The target is a bacterial DUF4878 domain-containing protein. Its site spans helices, strands and loops, mixing many lysines and arginines with acidic and hydrophobic side chains.

Target sequence: MKNTKYLSVLLAALFLFAACGKSGDSSLSDPKGSIAYQFELLKAGDVDKLKACFTERLRERITKDLVDKAKEKAGQYTIDDLFASSESGEYEGKKTTKVKMKNGRTLTTLVETDGKWLADTIWFN

The binder is an antibody Fv that starts as: VH: QVQLQQSGAELARPGASVKLSCKASGYTFTSYAMNWVKQRTGQGLEWIGEINTSTGYAYYNEKFKGKATLTADKSSSTAYMQLSSLTSEDSAVYFCTRDTEPEPPSGQDSLYWGQGTLVTVSA VL: QAVVTQESALTTSPGETVTLTCRSSTGAVTAIESLNWVQEKPDHLFTGLIGGASNRMPGVPARFSGSLIGDKAALTITGAQTEDEAIYFCALAMLIGLVFGGGTKLTVL

Predicted starting complex, target first:
């Protein structure tokens, strides 16, 4: 009996790195780059580019009203609040990365699609 | 299935210390933070603190700093809370609860709860 | 520090639809500030019902549903049953820590 649910590989690598300075689509090639880019887009209120950081099933949920409200709170956080460490895994044949906050809670799970790490939960609402 | 099995009731005198345990099963212990919650009779719930079970780092409600100490043992999948310098105000039921997680595609899980440990402090 | 406010008590009857509400003093919640509904039954039996405002936990009856309406979260029980008599807590999972509402005592007569 083989269930293909999440396989969590327990390798908590503690990387103390500054927020990525990259911009644009290339930031999605790296899990921390993906979160940093999403955070910058949220602070900028860029709805269309923010949608592209999420899996297709979530994009219609990312509305202007949602982004505008979340933008108001975004200044309370830093990239280090959002991304402390990560856990690699697999789901239905795709690579995943659970983004872990400082307290060990998962902010979102990123799913690798064609070299891009896309968020599969809306972490800002 | 997720289970959090807490240690048995404690009867203590003022000034003593007690150490409560919470043994986790049915999930990867180090993948989820563990919280501790206090409930006094007829009163609401108070968050005491949480521990990152992977790193062992703990965060505390300011009200409980110096009162509670959180630890975790990865090898036994067990979280601990020590309560020190006990007073009658510490008489309560104490719960461990596993923190929430987003789970694609379904969304965010809710909290899983232990059965609670009654602590009674009396002269 | 956020304050979570709930009705102190509500009364309903078997078969009725009842809605419990939860409000954070910091306004609308985000996924970082995950909103949860928790049921307490006698002998301190706590069960997580709803995570992420609307995600029903496995084994929770379909009559329970969660939603967000403006700056409030709602727990709706469609067709309340006598075993639904309990205390219902709203729990807000913050970036660090949890904030609980005062709980709503639901009576089913």
């Amino acid at each position: 009996m083989k269930n293909t649910k999440y396989l969590s590989v327990l390798l908590a690598a503690l990387f103390l790195f500054a927020a990525c300075g990259k911009s644009g689509d290339s930031s999605l090639s790296d899990p921390k780059g993906s979160i940093a880019y999403q955070f910058e887009l949220l602070k900028a209120g860029d709805v269309d580019k923010l949608k592209a950081c999420f899996t297709e099933r979530l994009r219609e949920r990312i509305t202007k009203d949602l982004v505008d409200k979340a933008k108001e709170k975004a200044g309370q956080y830093t990239i280090d609040d959002l991304f402390a460490s990560s856990e690699s895994g697999e789901y239905e044949g795709k690579k995943t990365t659970k983004v872990k906050m400082k307290n060990g809670r998962t902010l979102t799970t990123l799913v690798e699609t064609d070299g891009k790490w896309l968020a599969d939960t809306i972490w800002f609402n | 299935q997720v289970q959090l099995q807490q240690s048995g009731a404690e009867l203590a005198r003022p000034g003593a210390s007690v150490k409560l345990s919470c043994k986790a099963s049915g999930y990867t212990f180090t993948s989820y933070a563990m919280n501790w919650v206090k409930q006094r009779t007829g009163q609401g719930l108070e968050w005491i603190g949480e521990i990152n079970t992977s790193t062992g780092y703990a965060y505390y409600n300011e009200k409980f700093k110096g009162k509670a100490t959180l630890t975790a043992d990865k090898s036994s999948s067990t979280a601990y809370m020590q309560l020190s310098s006990l007073t009658s105000e510490d008489s309560a039921v104490y719960f461990c609860t596993r923190d929430t997680e987003p789970e694609p595609p379904s969304g965010q899980d809710s909290l899983y709860w232990g059965q609670g440990t009654l602590v009674t402090v009396s002269a | 520090q956020a304050v979570v406010t709930q009705e102190s008590a509500l009364t309903t009857s078997p078969g009725e639809t009842v809605t419990l509400t939860c409000r954070s003093s910091t306004g609308a919640v985000t996924a970082i500030e995950s909103l949860n509904w928790v049921q307490e039954k006698p002998d301190h039996l706590f069960t997580g019902l709803i995570g992420g405002a609307s995600n029903r936990m496995p084994g929770v009856p379909a009559r329970f549903s969660g939603s967000l309406i403006g700056d409030k979260a709602a727990l709706t029980i469609t067709g309340a049953q006598t075993e639904d008599e309990a205390i219902y807590f709203c729990a807000l999972a913050m970036l660090i820590g949890l904030v609980f509402g005062g709980g709503t005592k639901l009576t089913v007569l």

Binder residues carry H: for the heavy chain or L: for the light chain, and target residues have no prefix. Numbering is sequential along each chain. All structures and binding effects here, however plausible, are computed rather than measured.

At the start, H:D99, H:E101 and H:E103 in CDR-H3 form salt bridges with R105, K100 and K98, respectively. CDR-H2 gathers around N103, and the light chain covers Y77 and W123. Each variant is built on and compared with the working design, the best one so far.

If we swap in H:N52→Q and L:T26→D, does the binder hold the target any differently?

Prediction: Yes, it loses some hold, and neither replacement is kept. H:N52 in CDR-H2 hydrogen-bonds to the K102 backbone and rests against N103, while L:T26 in CDR-L1 only grazes K73. The longer glutamine may spoil that hydrogen bond, but the variant has no reliable pose to check.

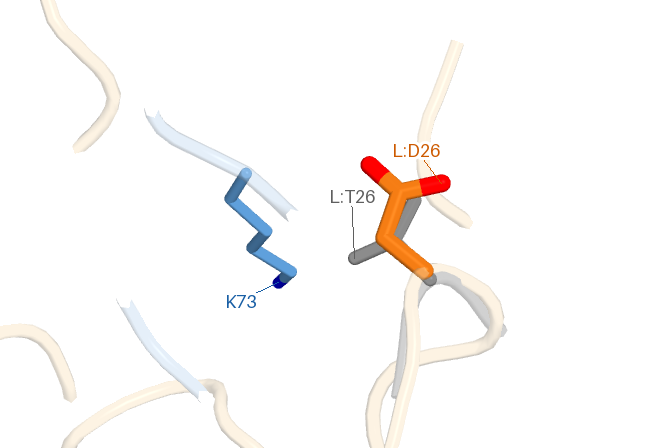
L:T26→D is overlaid on the earlier pose near K73, with the old side chain gray, the new one orange and target residues blue. The close-ups each come from a single predicted structure, whose polar contacts are dashed; the text follows the consensus of the predictions, so the two can differ.

Do H:T30→I and L:G27→R weaken the interaction?

Prediction: No, it is essentially unaffected, so the working design stays. Position H:30 in CDR-H1 makes no lasting contact with either side chain. L:G27 brushes K73, whereas the arginine lies against N125. Meanwhile L:I32 loses its packing on W123, so gain and loss may cancel.

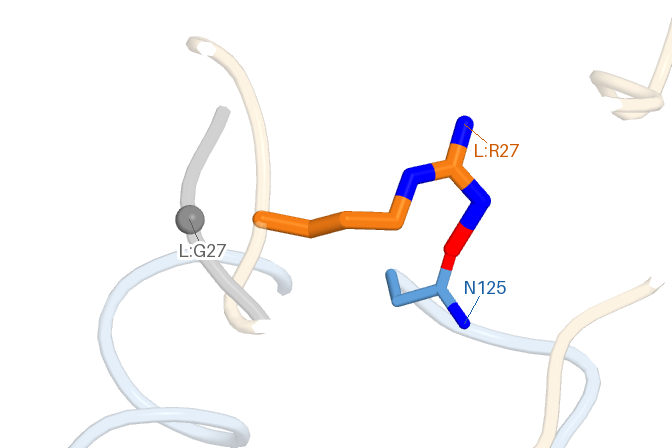
L:G27→R is shown near N125, with the old binder overlaid on the new pose.

After H:S106→D, does the binder attach better than before?

Prediction: Yes, it attaches far better, and this becomes the working design. The serine in CDR-H3 has no steady partner. The aspartate forms a salt bridge with R61, packs against R61 and I122, and hydrogen-bonds through its backbone to N125. An added negative charge probably suits this basic part of the site, outweighing the lost hydrogen bond from H:P105 to R57.

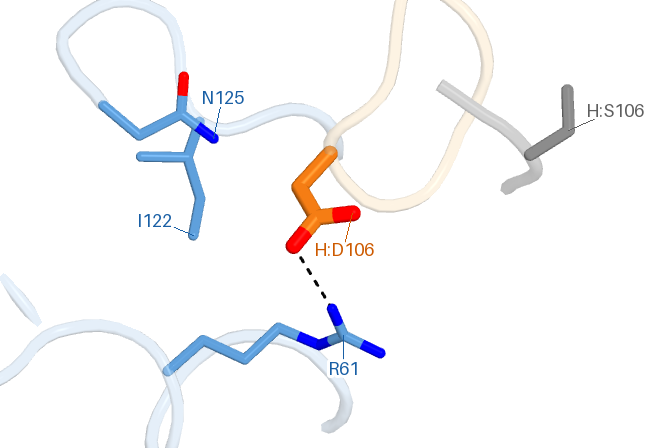
H:S106→D is shown in the new pose with R61, I122 and N125.

With H:P105→G and L:S34→Y, does binding go down?

Prediction: Yes, it goes down, and the pair is dropped. In CDR-H3, proline's packing against R57 gives way to a hydrogen bond from the glycine backbone to D120. In CDR-L1, tyrosine replaces an unengaged serine, bonding to the L107 backbone and touching I122 and W123. The pose shifts, however, and packing on T121, R61 and F124 is lost. The cost cannot be assigned to either replacement alone.

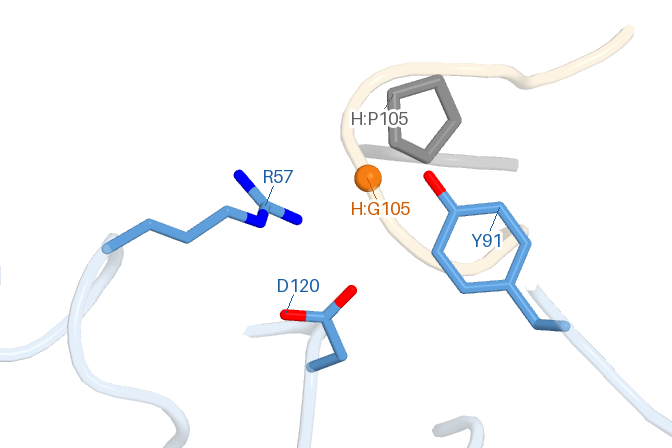
H:P105→G is shown in the new pose with R57, Y91 and D120.

True or false: L:S34→Y with L:M94→P makes a weaker binder.

Prediction: True, it becomes weaker, so the working design stands. Unlike serine, the tyrosine hydrogen-bonds to the backbone of T106 and L107, while proline in CDR-L3 keeps methionine's backbone bond to R105. Packing on R61, F124 and W123 disappears elsewhere, which may outweigh the new contacts.

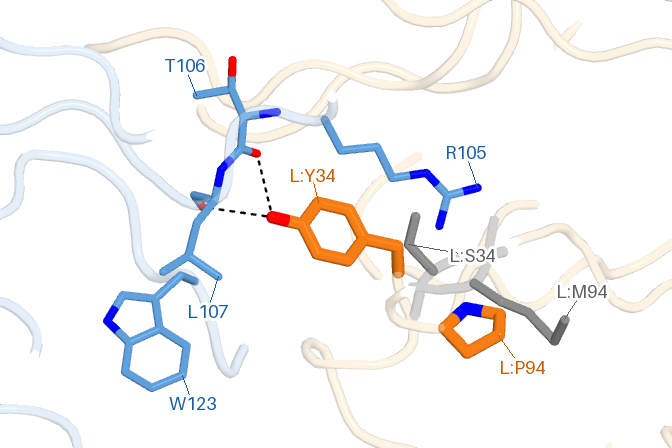
L:M94→P and L:S34→Y are shown with R105, T106, L107 and W123.

If we swap in H:N52→T and L:V29→Y, does the hold change?

Prediction: Yes, it loosens greatly, and both are discarded. Threonine branches close to the backbone and may be unable to reproduce asparagine's contacts with K102 and N103. L:V29 scarcely reaches N125, and a bulky tyrosine there could disturb CDR-L1. Without a dependable pose for the variant, both ideas remain guesses.

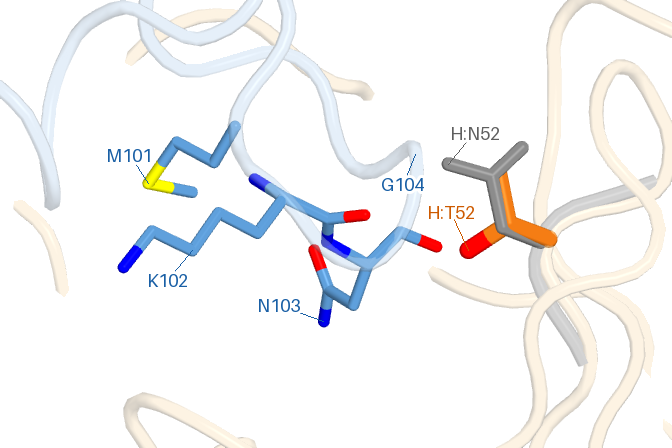
H:N52→T is overlaid on the earlier pose beside M101, K102, N103 and G104.

Do H:P104→A and L:G97→S weaken the interaction?

Prediction: Yes, they weaken it sharply, and neither is kept. H:P104 sits against T121, whereas alanine only skims Y91. Position L:97 goes from grazing R105 to a backbone hydrogen bond with it. The binder shifts, and H:S31 loses its bonds to E87 and K100. Removing a rigid proline or a flexible glycine could reshape either CDR3 loop.

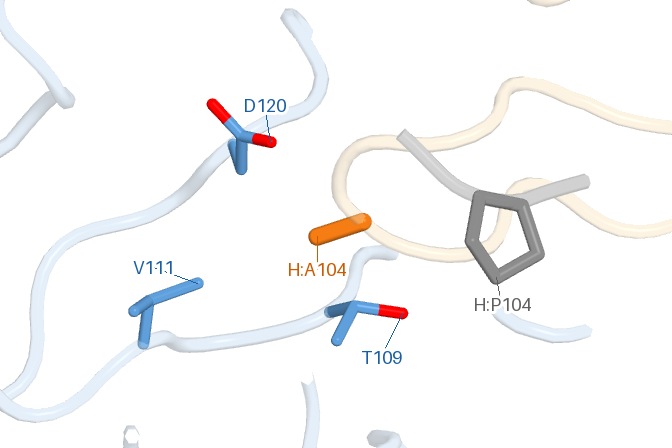
H:P104→A is shown in the new pose with T109, V111 and D120.

After H:P102→I and L:A31→M, does the binder attach better?

Prediction: No, it attaches far less well, and the working design is unchanged. H:P102 fits against T106 and T121, while L:A31 touches W123 and shares a backbone hydrogen bond with it. Larger side chains may crowd these close contacts, though no trustworthy pose emerges to confirm that.

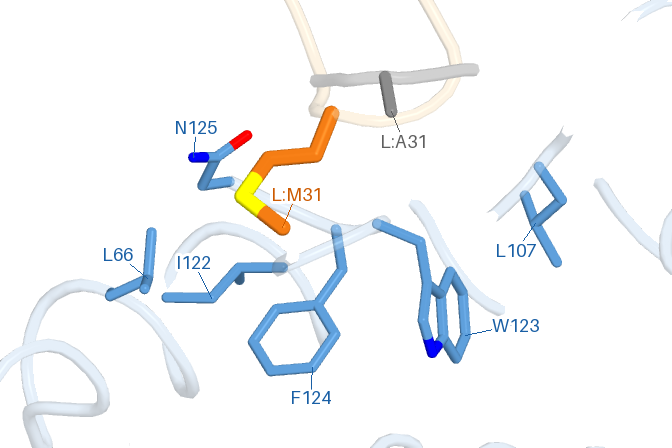
L:A31→M is overlaid on the earlier pose among L66, L107 and I122 through N125.

With H:T100→P and L:A93→I, does binding go down?

Prediction: No, it goes up instead, and both enter the working design. Each old residue only brushes R105. The proline makes no steady contact, but the larger isoleucine in CDR-L3 packs against that arginine. The pose shifts: H:N35 hydrogen-bonds to R105, and H:A33 and H:N52 meet G104, while some contacts with E87, T121 and R61 go. A closer fit around the R105 loop plausibly explains the gain, perhaps helped by proline stiffening CDR-H3.

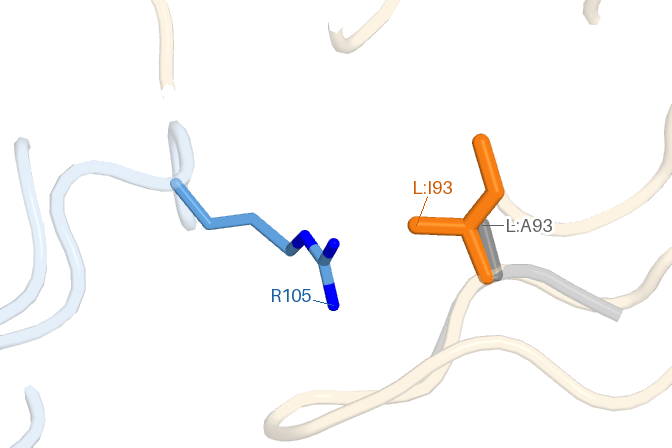
L:A93→I is shown in the new pose beside R105.

True or false: H:Y59→R with L:S34→L makes a weaker binder.

Prediction: False; binding barely shifts, and the pair is not adopted. Arginine gives up most of the tyrosine's contact with N103, but its CDR-H2 neighbour H:Y57 now packs there. Leucine trades the serine's hydrogen bond to N125, present in this pose, for packing on the same residue. These exchanges seem to balance.

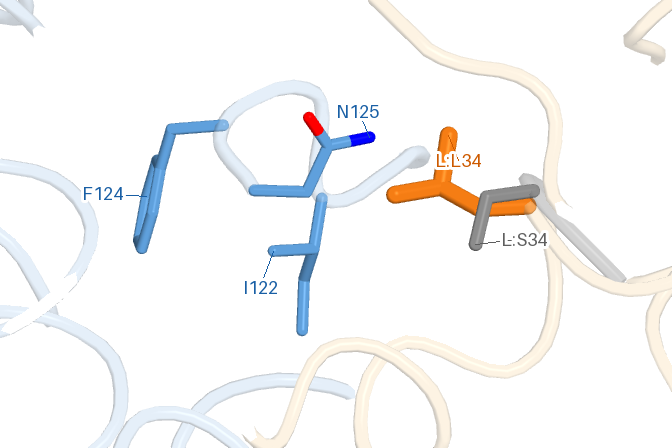
L:S34→L is shown with I122, F124 and N125.

If we swap in H:P105→G and L:I96→M, does the binder hold on any differently?

Prediction: Yes, it holds on better, and both are carried forward. Glycine loses proline's packing on R57 and Y91, but its backbone bonds to D120 as well as R57. H:D106 gains a salt bridge to R57, while H:E103 loses its bridge to K98. In CDR-L3, the longer, flexible methionine keeps the Y77 contact and adds D81. The same glycine appeared in an earlier losing pair, so its effect may depend on context, or methionine may supply the gain.

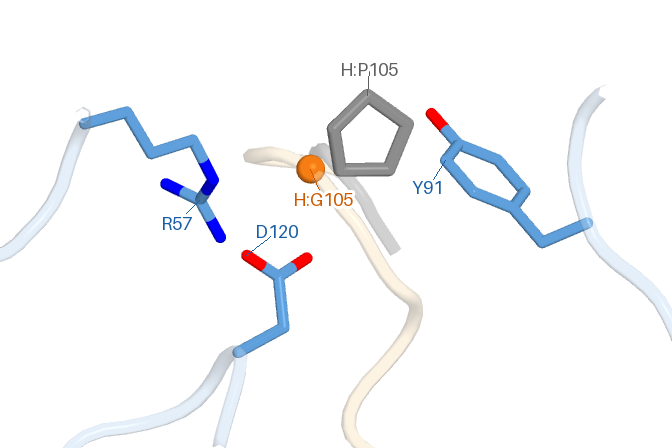
H:P105→G is shown with R57, Y91 and D120.

Does L:M94→P alone weaken the interaction?

Prediction: Yes, it weakens it, so methionine stays. The backbone bond to R105 survives, and local contacts do not explain the drop. Farther off, H:N52 loses its backbone bond to N103, and H:Y59 takes over from H:Y57 against K102 and N103. Proline's restricted backbone may alter how the binder sits around this loop.

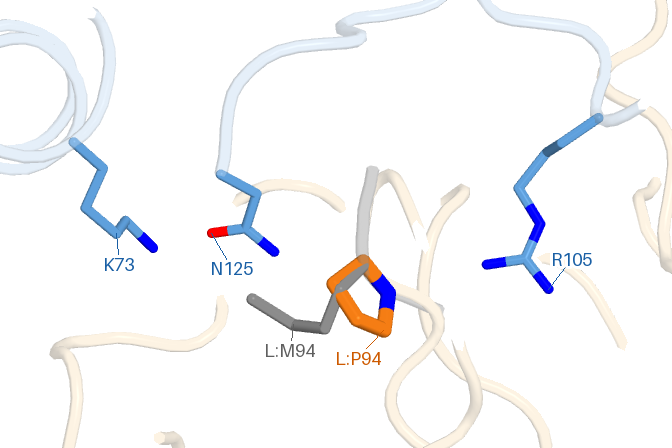
L:M94→P is shown with K73, R105 and N125.

After L:S34→Y and L:M94→P on the present working design, does the binder attach better?

Prediction: No, it again attaches less well, and the pair is set aside. Tyrosine reaches N125 where serine now has no steady contact, and proline retains the R105 bond, but L:L95 lets go of L82. Since proline alone also lowers predicted binding, it is the likelier cause.

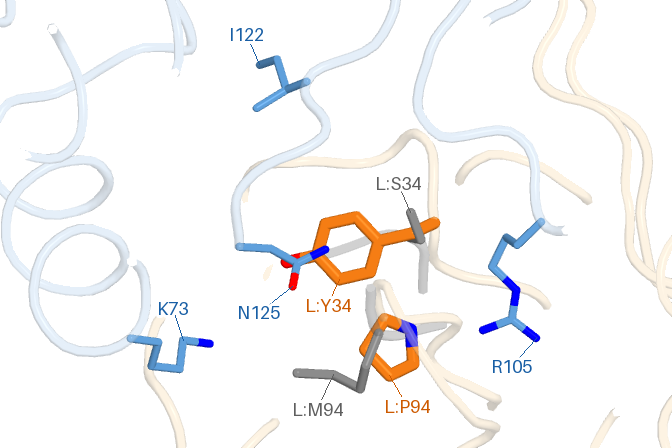
L:S34→Y and L:M94→P are shown with K73, R105, I122 and N125.

With L:L95→F and L:L98→Q, does binding go down?

Prediction: Yes, it goes down, and both leucines stay. L:L95 nestles among Y77, L82, M101 and W123. Phenylalanine keeps Y77 and M101 and adds D81 and a backbone bond to R105, but misses L82 and W123 as the pose shifts. Its flat ring may fit this hydrophobic patch less well. Glutamine at L:98 loses a faint touch on R105 and could also contribute.

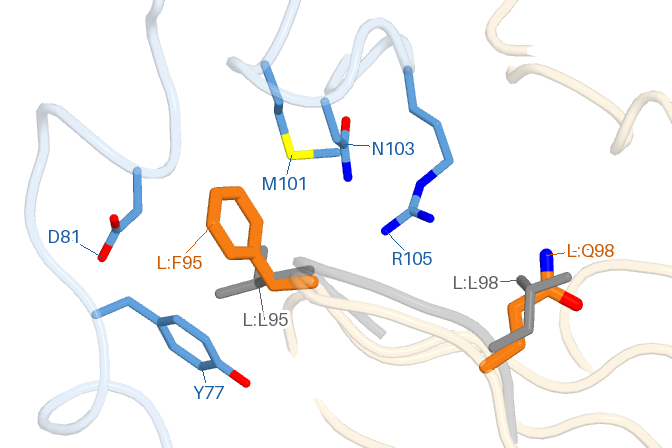
L:L95→F and L:L98→Q are shown in the new pose with Y77, D81, M101, N103 and R105.

True or false: H:Y57→D with L:L95→P makes a weaker binder.

Prediction: True, it becomes much weaker, and neither is retained. Aspartate loses the tyrosine's packing on K102 and N103, while proline keeps Y77 and M101 but no longer reaches L82 or W123. The pose moves, breaking heavy-chain contacts with N103, G104 and R105. Shrinking two packing side chains at once probably removes too much support.

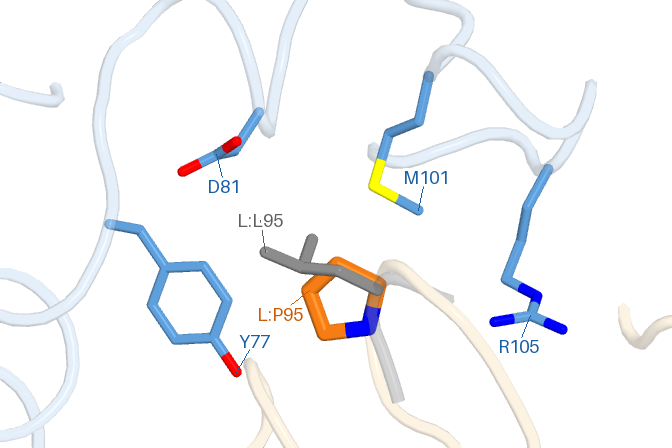
L:L95→P is shown in the new pose with Y77, D81, M101 and R105.

If we swap in L:S34→Y alone, does the hold change?

Prediction: Not really; it is about as before, and serine stays. In place of no steady contact, tyrosine hydrogen-bonds to the backbone from I122 through N125 and leans on W123 and N125. The contacts do not explain the flat result, though the new bonds may merely replace bonds to water.

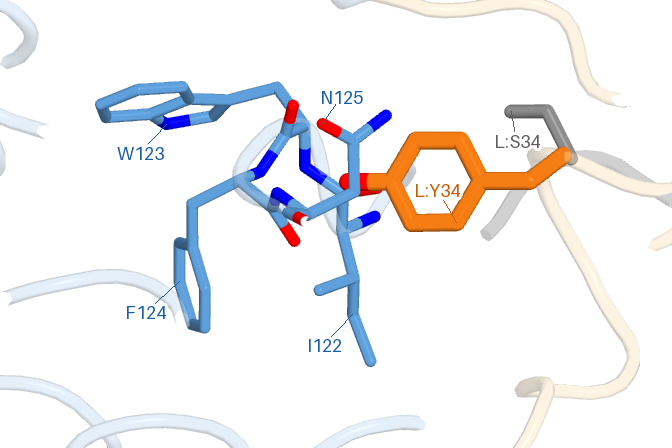
L:S34→Y is shown with I122, W123, F124 and N125.

Does H:D99→V weaken the interaction?

Prediction: Yes, it weakens it, so aspartate is kept. Valine still touches R105 but cannot form the salt bridge. Hydrogen bonds from H:N35 to R105, H:N52 to N103 and H:S31 to K100 also vanish. This single replacement suggests that the enclosed arginine needs a countercharge here more than another nonpolar neighbour.

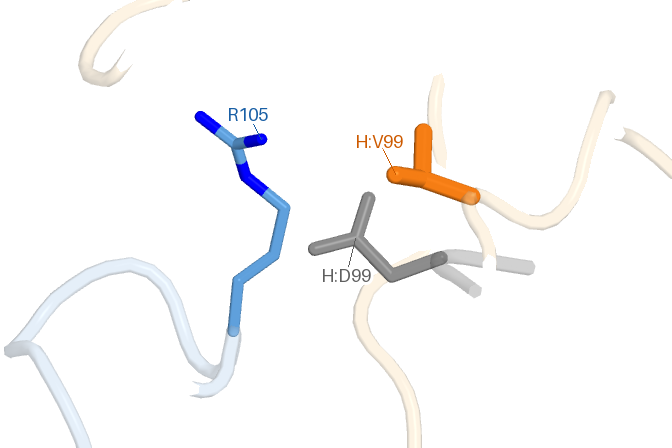
H:D99→V is shown beside R105.

The best design overall carries H:T100→P, H:P105→G, H:S106→D, L:A93→I and L:I96→M. It is predicted to bind far better than the start, and its interface is modelled with confidence.

Final sequence: VH: QVQLQQSGAELARPGASVKLSCKASGYTFTSYAMNWVKQRTGQGLEWIGEINTSTGYAYYNEKFKGKATLTADKSSSTAYMQLSSLTSEDSAVYFCTRDPEPEPGDGQDSLYWGQGTLVTVSA VL: QAVVTQESALTTSPGETVTLTCRSSTGAVTAIESLNWVQEKPDHLFTGLIGGASNRMPGVPARFSGSLIGDKAALTITGAQTEDEAIYFCALIMLMGLVFGGGTKLTVL

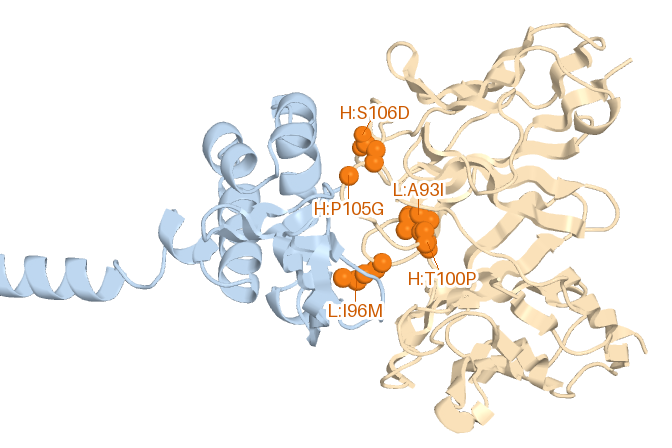
The final complex shows the target in pale blue and the binder in pale orange, with side chains that differ from the start as orange spheres.

The predictions favor a binder that encloses the target loop from K102 to R105. The acids H:D99 and H:E50 pair with R105, supported by packing from L:I93 and hydrogen bonds from H:N35 and the CDR-L3 backbone. Asparagine at H:52 and an aromatic ring at H:57 hold K102 and N103. An acid at H:106 gives the clearest single gain, pairing first with R61 and finally with R57.

They also favor leucine at L:95 against Y77, L82, M101 and W123, with methionine beside it at L:96. CDR-H3 fares best with prolines at H:100, H:102 and H:104 and glycine at H:105, although all these preferences come from paired replacements.

The predictions argue against removing the charge at H:99 or placing proline at L:94 and, less certainly, against replacing H:N52, shrinking H:Y57 or enlarging H:P102 and L:A31. Extra contacts at L:34 bring no predicted benefit, so matching charges and preserving loop fit appear to matter more than simply touching more of the target.